Scientist: The target is a bacterial GFA family protein: MADVLTGSCLCGGVRFELTEPPLSASYCHCTRCQKRTGTAASPQARIVPGSIRVTGDELVRAYEPPDGFPKAFCSACGSALWSINPDTGQIASIRMSLFDDDPGVRPSYRQFTAYAAEWEPIPDDGLPHYPERPPPQPG

The starting antibody Fv, with heavy (HC) and light (LC) chains each numbered sequentially, is: VH: QITLKESGPTLVKPTQTLTLTCTFSGFSLSTFGVRVSWIRQPPGKALEWLASITNTDKKLYNPSLKSRLTVTKDTSKNQVVLTMTNMDPVDTATYYCARSDQFGNDYWGQGTLVTVSS VL: DIQMTQSPSSLSTSVGDRVTITCRASQDIYRVLAWYQQKPGKAPKLLIYDATSLQSGVASRFSGSGSGTDFTFTISSLQPEDVATYFCQQKYELPFTFGQGTKLEIK

Backbone model:
Amino acid sequence: MADVLTGSCLCGGVRFELTEPPLSASYCHCTRCQKRTGTAASPQARIVPGSIRVTGDELVRAYEPPDGFPKAFCSACGSALWSINPDTGQIASIRMSLFDDDPGVRPSYRQFTAYAAEWEPIPDDGLPHYPERPPPQPG
Amino acid sequence: QITLKESGPTLVKPTQTLTLTCTFSGFSLSTFGVRVSWIRQPPGKALEWLASITNTDKKLYNPSLKSRLTVTKDTSKNQVVLTMTNMDPVDTATYYCARSDQFGNDYWGQGTLVTVSS
Amino acid sequence: DIQMTQSPSSLSTSVGDRVTITCRASQDIYRVLAWYQQKPGKAPKLLIYDATSLQSGVASRFSGSGSGTDFTFTISSLQPEDVATYFCQQKYELPFTFGQGTKLEIK
């Protein structure tokens, strides 16, 4: 039996399983990601729609910005969880720090670098930088 | 026990406004990710999603009917209300409310048949 | 709008037989597909979600497979109580559309 990828918030009250590997990963430098994670950039994994199961739903809360995607977090421990498509309710991207084990994908680009924190230089790691949202990714 | 029940008129004249109330119990519309959806089924035809209302009061409408639909909620009464304007005989259908999430509609009311006739 | 096309439109078969119903989406919906059973005069009942996941309390003879645009619903051994109409639904994007249904009968 193939192993599923799992993860949780800090307190363990919100858990997830992925039945398929994430499609891609990236760093987001936008100010929303900085504020909601308390970091200079948020590494996130885009998942296959329909591949995730969550337990502990009663602990999940979300901040809904005036535009864009709601930002889910654990109401018990504050862990940032994922973004949500506001129309469909589908989980769009997961904070990579939530995985129990290595998810097997690596961030391949940095987005919203125009908003990067001045107090933390972006590493010279060879990743492409997109000042705003990148073009739609193939496949 | 999760239950939902539709209530409202069963006969409506063309051009009138239909108002249906969904009264539910056994769950909270304050729970994240939980929605209440309105779905109709004309006799012998496919189901059609009309509208949903979310735990944060976001309202979603079928684009083909958006100008005619309004959905609201009263969380303290465990009710969701659908209003549909300018009814026409083609709108004759059984109207259901259902508890929904991103996966599907897991609990349904029994439905109420609304006939639109002169 | 994403169109959901089911086949066959009706099916008559015997108790114990394997039943297969297909659903095709007009565009990629990944795995975001549900299957419902509806008996005459009753509300639909959710059987399968995310293409393959069995809803709690649903008999194990029901299963789903597929991803992308082509999906299959299977009853491994037809029982008398399985006489119903079966519908697929995509929840990948608005509006959440249903298939036309497949009417299943026992001969």

Colleague: None of these binders has been made or assayed; structures and outcomes alike are computed.

Scientist: Take LC Y30N/Y49L. LC Y30 rests on target V48 and P49, while the framework residue LC Y49 only grazes target R53. Any binding benefit?

Colleague: None. It's predicted to be a major liability, so the starting design remains the current lead. The mutant has no reliable bound structure. Asparagine probably covers that nonpolar patch less well than a tyrosine ring, though either replacement could be responsible.

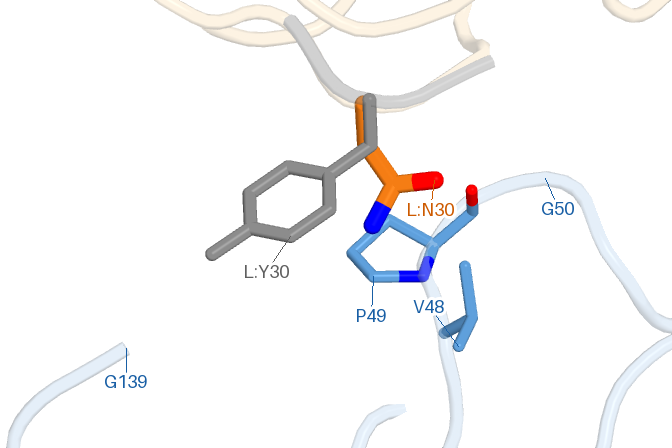
LC Y30N is overlaid on the earlier pose, with the old side chain gray, the new one orange, and target residues including V48, P49 and G50 blue. The close-ups each come from a single predicted structure, whose polar contacts are dashed; the text goes by what most predictions agree on, which may be fewer bonds.

Scientist: HC T56 lies against target E64 and hydrogen-bonds to it; LC S53 makes no lasting contact. Can you tell me whether HC T56D/LC S53T improves or worsens binding?

Colleague: Worsens it sharply, by prediction, so neither replacement is kept. No convincing complex emerges. I suspect repulsion between the new aspartate and target E64, both negatively charged.

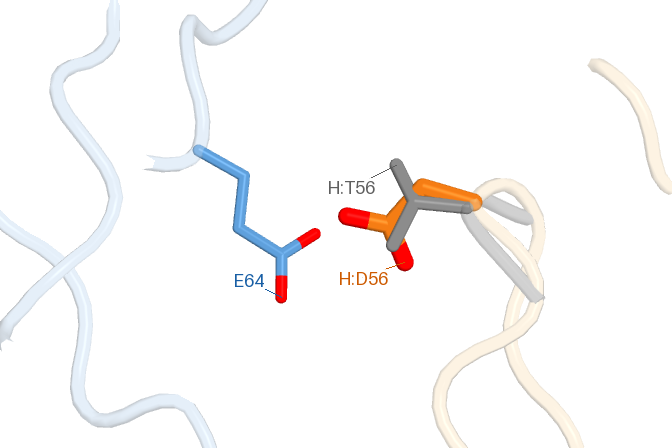
HC T56D is overlaid on the earlier pose beside target E64.

Scientist: HC R35 hydrogen-bonds to the target backbone at D87. LC R31 forms a salt bridge with target E20, touches G50 and bonds to its backbone. What's the effect of HC R35N/LC R31L?

Colleague: Negative. The predicted loss is large and the placement uncertain, so the current lead stands. Both arginines supply polar contacts, and this pair alone can't tell us which matters more.

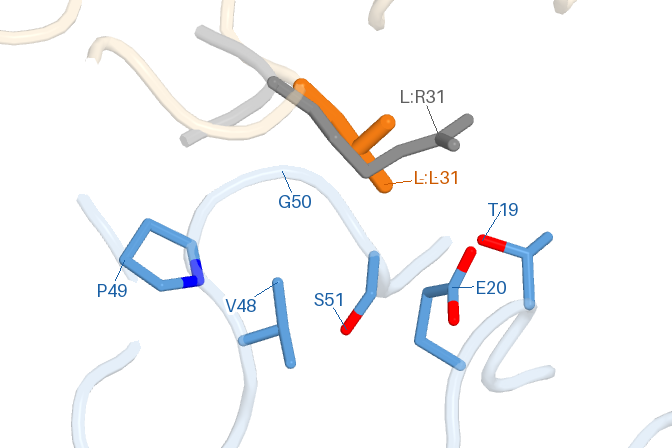
LC R31L is shown with target E20 and V48 through S51.

Scientist: LC R31K/D50I changes that same partner of target E20, plus an aspartate resting on target G50. Could you help me understand the effect on recognition?

Colleague: Predicted recognition suffers badly, and the pair is dropped. There's no dependable structure to inspect. Lysine preserves the positive charge, so that charge seems insufficient, at least with isoleucine at LC 50.

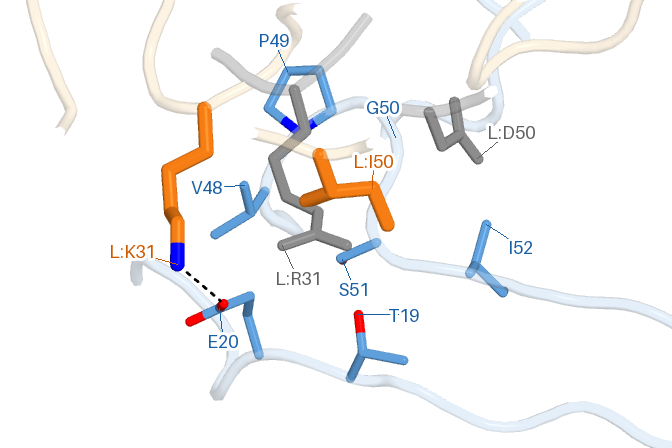
LC R31K/D50I is shown with target E20 and V48 through I52.

Scientist: HC T56N/LC R31L replaces the threonine bonded to target E64 and the arginine paired with target E20. Does this mutant hold on more tightly?

Colleague: Yes, according to the prediction, and it becomes the current lead. HC N56 still touches target E64, without the hydrogen bond. LC L31 gives up the salt bridge but nestles against target V48, G50 and S51, and its backbone bonds to that of P49. A nonpolar fit may suit this loop, although either replacement could supply the gain. With leucine tolerated here, HC R35N looks the likelier culprit in the earlier pairing.

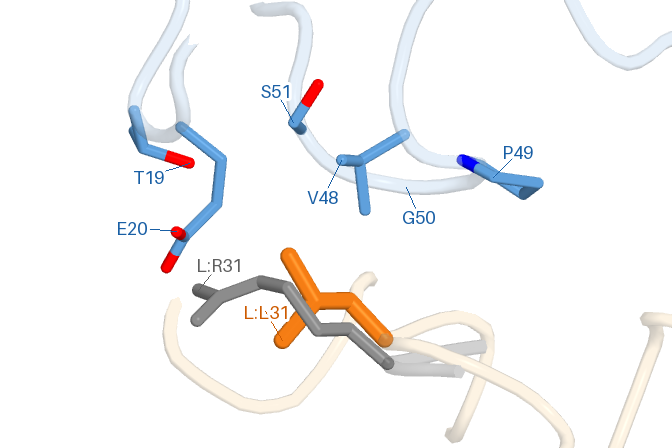
LC R31L appears beside target E20, V48, P49, G50 and S51.

Scientist: LC L31N/Y49E replaces that leucine on the target's V48 to S51 stretch and the tyrosine brushing target R53. Does it bind more tightly or more loosely than the current lead?

Colleague: It's expected to bind far more loosely, so both old residues stay. No clear binding arrangement is found. Polar asparagine may sacrifice leucine's fit, but the new framework charge could also be harmful.

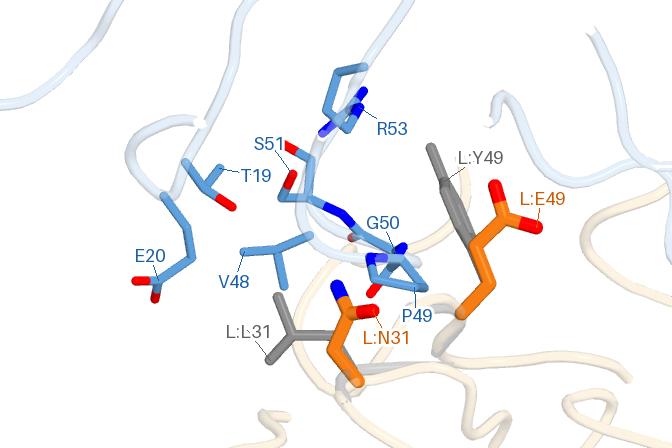
LC L31N/Y49E is overlaid on the earlier pose near target V48 through S51 and R53.

Scientist: HC R35 now bonds to the target backbone at both P86 and D87, while LC L31 covers target V48, G50 and S51. Any benefit from HC R35N/LC L31S?

Colleague: None; it's a severe predicted liability and is discarded. The complex is too uncertain to read. Asparagine is plausibly too short to reach the backbone as arginine does, and serine offers little nonpolar surface.

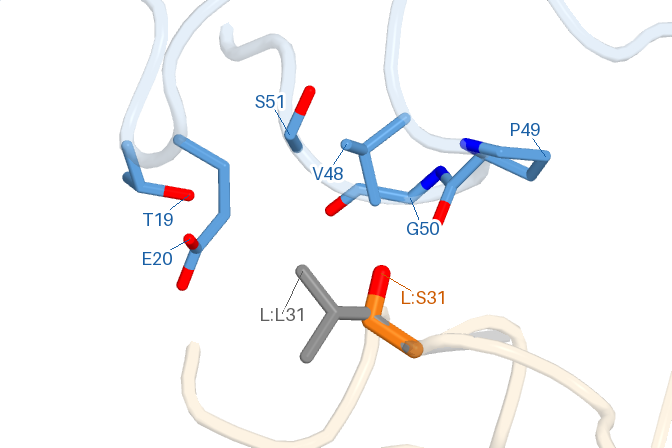
LC L31S is overlaid on the earlier pose near target E20 and V48 through S51.

Scientist: Consider HC R35H/L60G with LC V32L. Besides the arginine's backbone bonds, that involves HC L60 against target D87 and LC V32 against target P49 and Q90. Does it improve or worsen binding?

Colleague: Worsens it greatly, as modelled, leaving the current lead unchanged. Without a trustworthy complex, I can only suggest lost hydrogen bonds, a gap left by glycine, or crowding by the larger leucine.

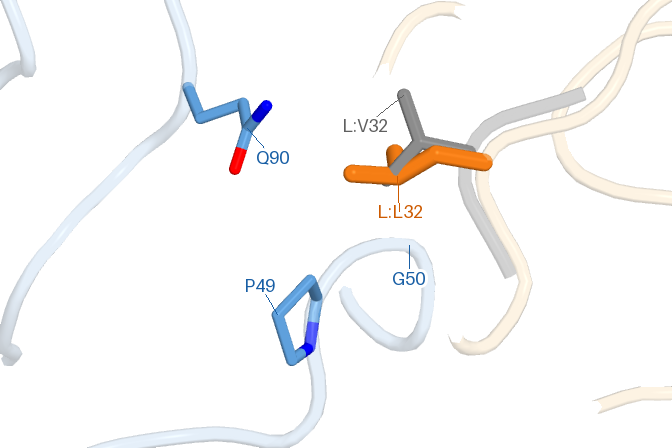
LC V32L is shown with target P49, G50 and Q90.

Scientist: HC R35Y/L60H with LC L94Y replaces the same arginine and two leucines that lean on target D87. The effect?

Colleague: Negative, and strongly so in the prediction. The mutant finds no settled position and isn't kept. Three rings may crowd this target loop. Every mutant lacking HC R35 so far fares poorly, though none changes it alone.

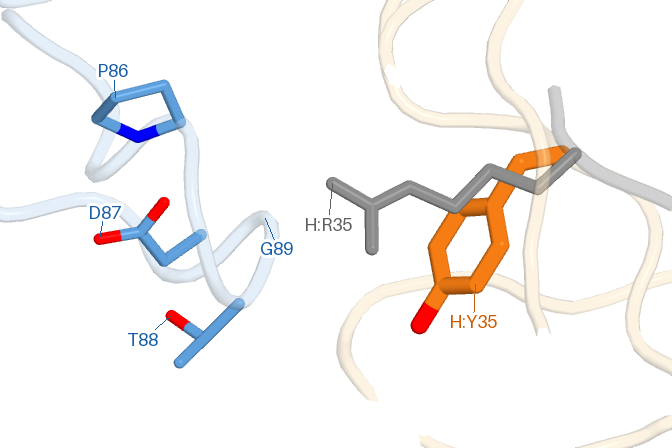
HC R35Y is shown with target P86 through G89.

Scientist: HC V34 has no stable target contact, and HC N55 just skims target E64. I wonder how HC V34L/N55H affects recognition.

Colleague: Predicted recognition looks essentially the same, so the current lead stays. HC H55 lies against target E64 and hydrogen-bonds to it, while HC L34 remains out of steady contact. The contacts don't explain why the added bond brings no gain.

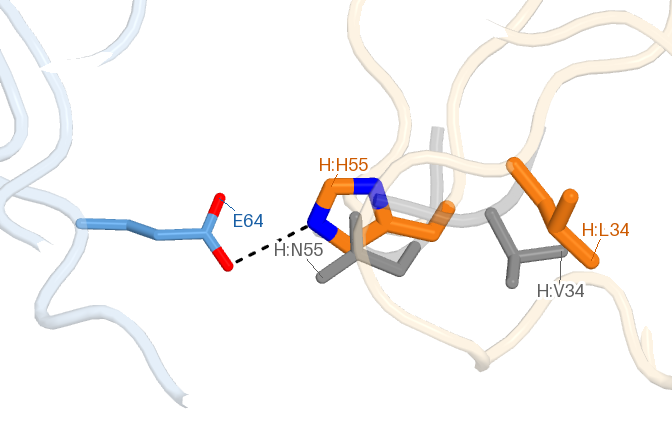
HC V34L/N55H is shown with target E64.

Scientist: HC G33 makes no persistent contact, and LC K91 only brushes target T88 and Q90. Does HC G33L/LC K91R grip more tightly?

Colleague: Seemingly yes: predicted binding improves, and this becomes the current lead. HC L33 reaches target I84, whereas LC R91 merely grazes target T88. Burying leucine against isoleucine is the likelier explanation, although the replacements aren't separated.

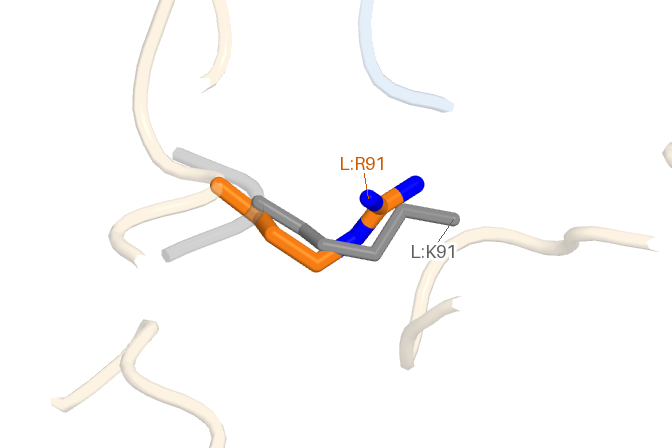
LC K91R is shown, with no target residue near enough to draw.

Scientist: HC L33G/G104P with LC L31R removes the leucines on target I84 and V48, and changes a glycine with no regular contact. Tighter or looser than the current lead?

Colleague: Looser, by prediction, so the leucines stay. LC R31 regains the salt bridge to target E20, but neither HC G33 nor HC P104 engages the target. HC F32 loses target E64 and P70, and HC N55 loses its current bond to E64. Despite added contacts at target D87 and T88, HC D101 also nears the like-charged target D57. Lost packing and a proline-altered loop may both contribute.

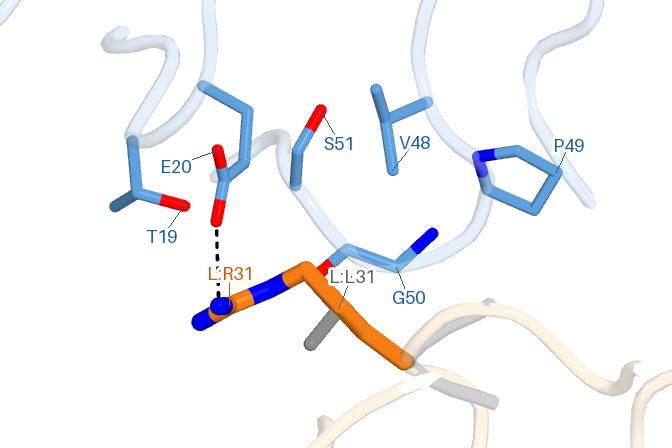
LC L31R is shown with target E20 and V48 through S51.

Scientist: In the current lead, HC N55 hydrogen-bonds to target E64 and LC Y30 covers target V48 and P49. Any benefit from HC N55I/LC Y30R?

Colleague: None. The computed penalty is large, and the mutant is set aside with no credible bound structure. Isoleucine's side chain can't hydrogen-bond, and arginine, like asparagine earlier, may be a poor substitute for a ring on that nonpolar patch.

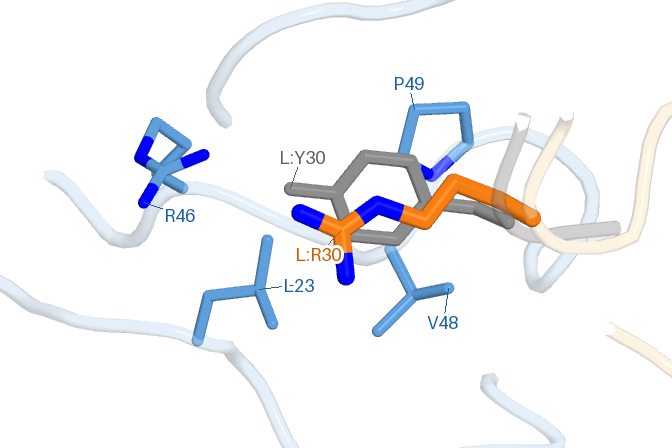
LC Y30R is shown with target L23, R46, V48 and P49.

Scientist: Take HC N55H with LC D50N/Y92S. The old residues contact target E64, G50 and P49, respectively. Can you tell me whether binding improves or worsens?

Colleague: It's predicted to improve, and all three enter the current lead. HC H55 both bonds to and rests on target E64, LC N50 stays against target G50, and LC S92 leaves target P49, scarcely reaching T88. HC N56 and HC L60 lose their packing against target E64 and D87. Since histidine brings no gain in its earlier pairing, removing charge or bulk from the LC may matter, but the contacts don't settle it.

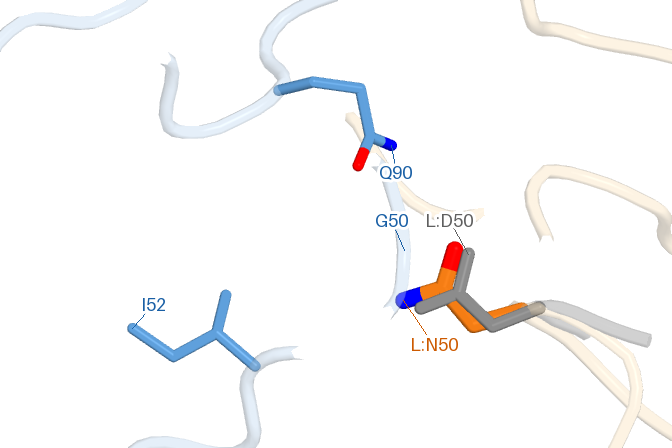
LC D50N is shown with target G50, I52 and Q90.

Scientist: LC L31R/S92Y restores two starting residues, replacing the leucine on target V48, G50 and S51 and the serine near target T88. What's the effect?

Colleague: Negative, by a wide predicted margin, so the current lead holds. LC R31 recovers the salt bridge with target E20 but loses V48, LC Y92 returns to target P49, and HC K58 and HC L60 gain contact with target P86 and D87. Those contacts don't explain so large a drop. An exposed salt bridge may repay little of the cost of shedding water, or the two bulky residues may fit poorly together.

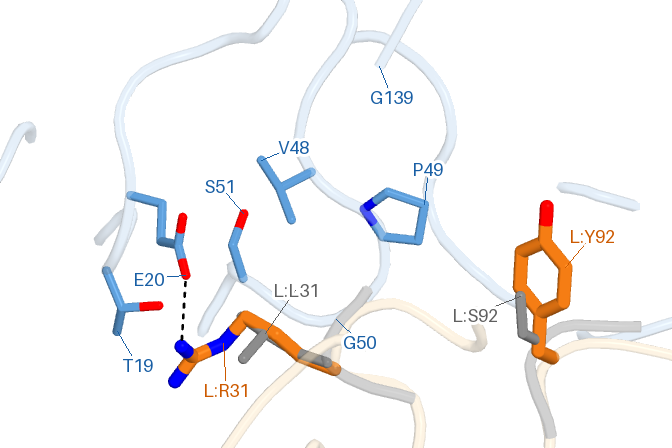
LC L31R/S92Y is shown with target E20 and V48 through S51.

Scientist: Which design comes out best overall?

Colleague: The one carrying HC G33L/N55H/T56N and LC R31L/D50N/K91R/Y92S. It's predicted to bind far better than the start, with a confidently modelled interface.

Its sequence is: VH: QITLKESGPTLVKPTQTLTLTCTFSGFSLSTFLVRVSWIRQPPGKALEWLASITHNDKKLYNPSLKSRLTVTKDTSKNQVVLTMTNMDPVDTATYYCARSDQFGNDYWGQGTLVTVSS VL: DIQMTQSPSSLSTSVGDRVTITCRASQDIYLVLAWYQQKPGKAPKLLIYNATSLQSGVASRFSGSGSGTDFTFTISSLQPEDVATYFCQQRSELPFTFGQGTKLEIK

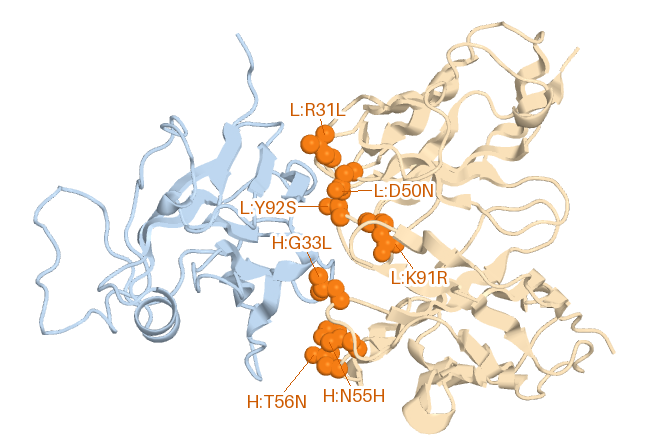
The final complex shows the target in pale blue, the binder in pale orange, and side chains that differ from the start as orange spheres.

Scientist: What does this target want from a binder?

Colleague: Every mutant combines replacements, so individual preferences are inferences. The predictions favor nonpolar cover on two patches. Aromatic HC F32 spans target A62, E64, P70 and I84, with HC L33 joining it on I84. Aromatic LC Y30 and aliphatic LC L31 and V32 cover target V48 through S51.

They also favor hydrogen-bond donors facing target E64, here HC H55 and N56, and long basic side chains at the target's P86 and D87 loop: HC R35 for the backbone and HC K58 for a salt bridge. LC L94 and F96 lie against that loop, HC Q102 meets target G89 and Q90, and small polar LC T52 and S53 bond to target R53. Neutral LC N50 and small LC S92 suit this combination.

The predictions argue against an acid facing target E64, replacing HC R35 or LC Y30, and polar or charged side chains at LC 31, even when one offers a salt bridge.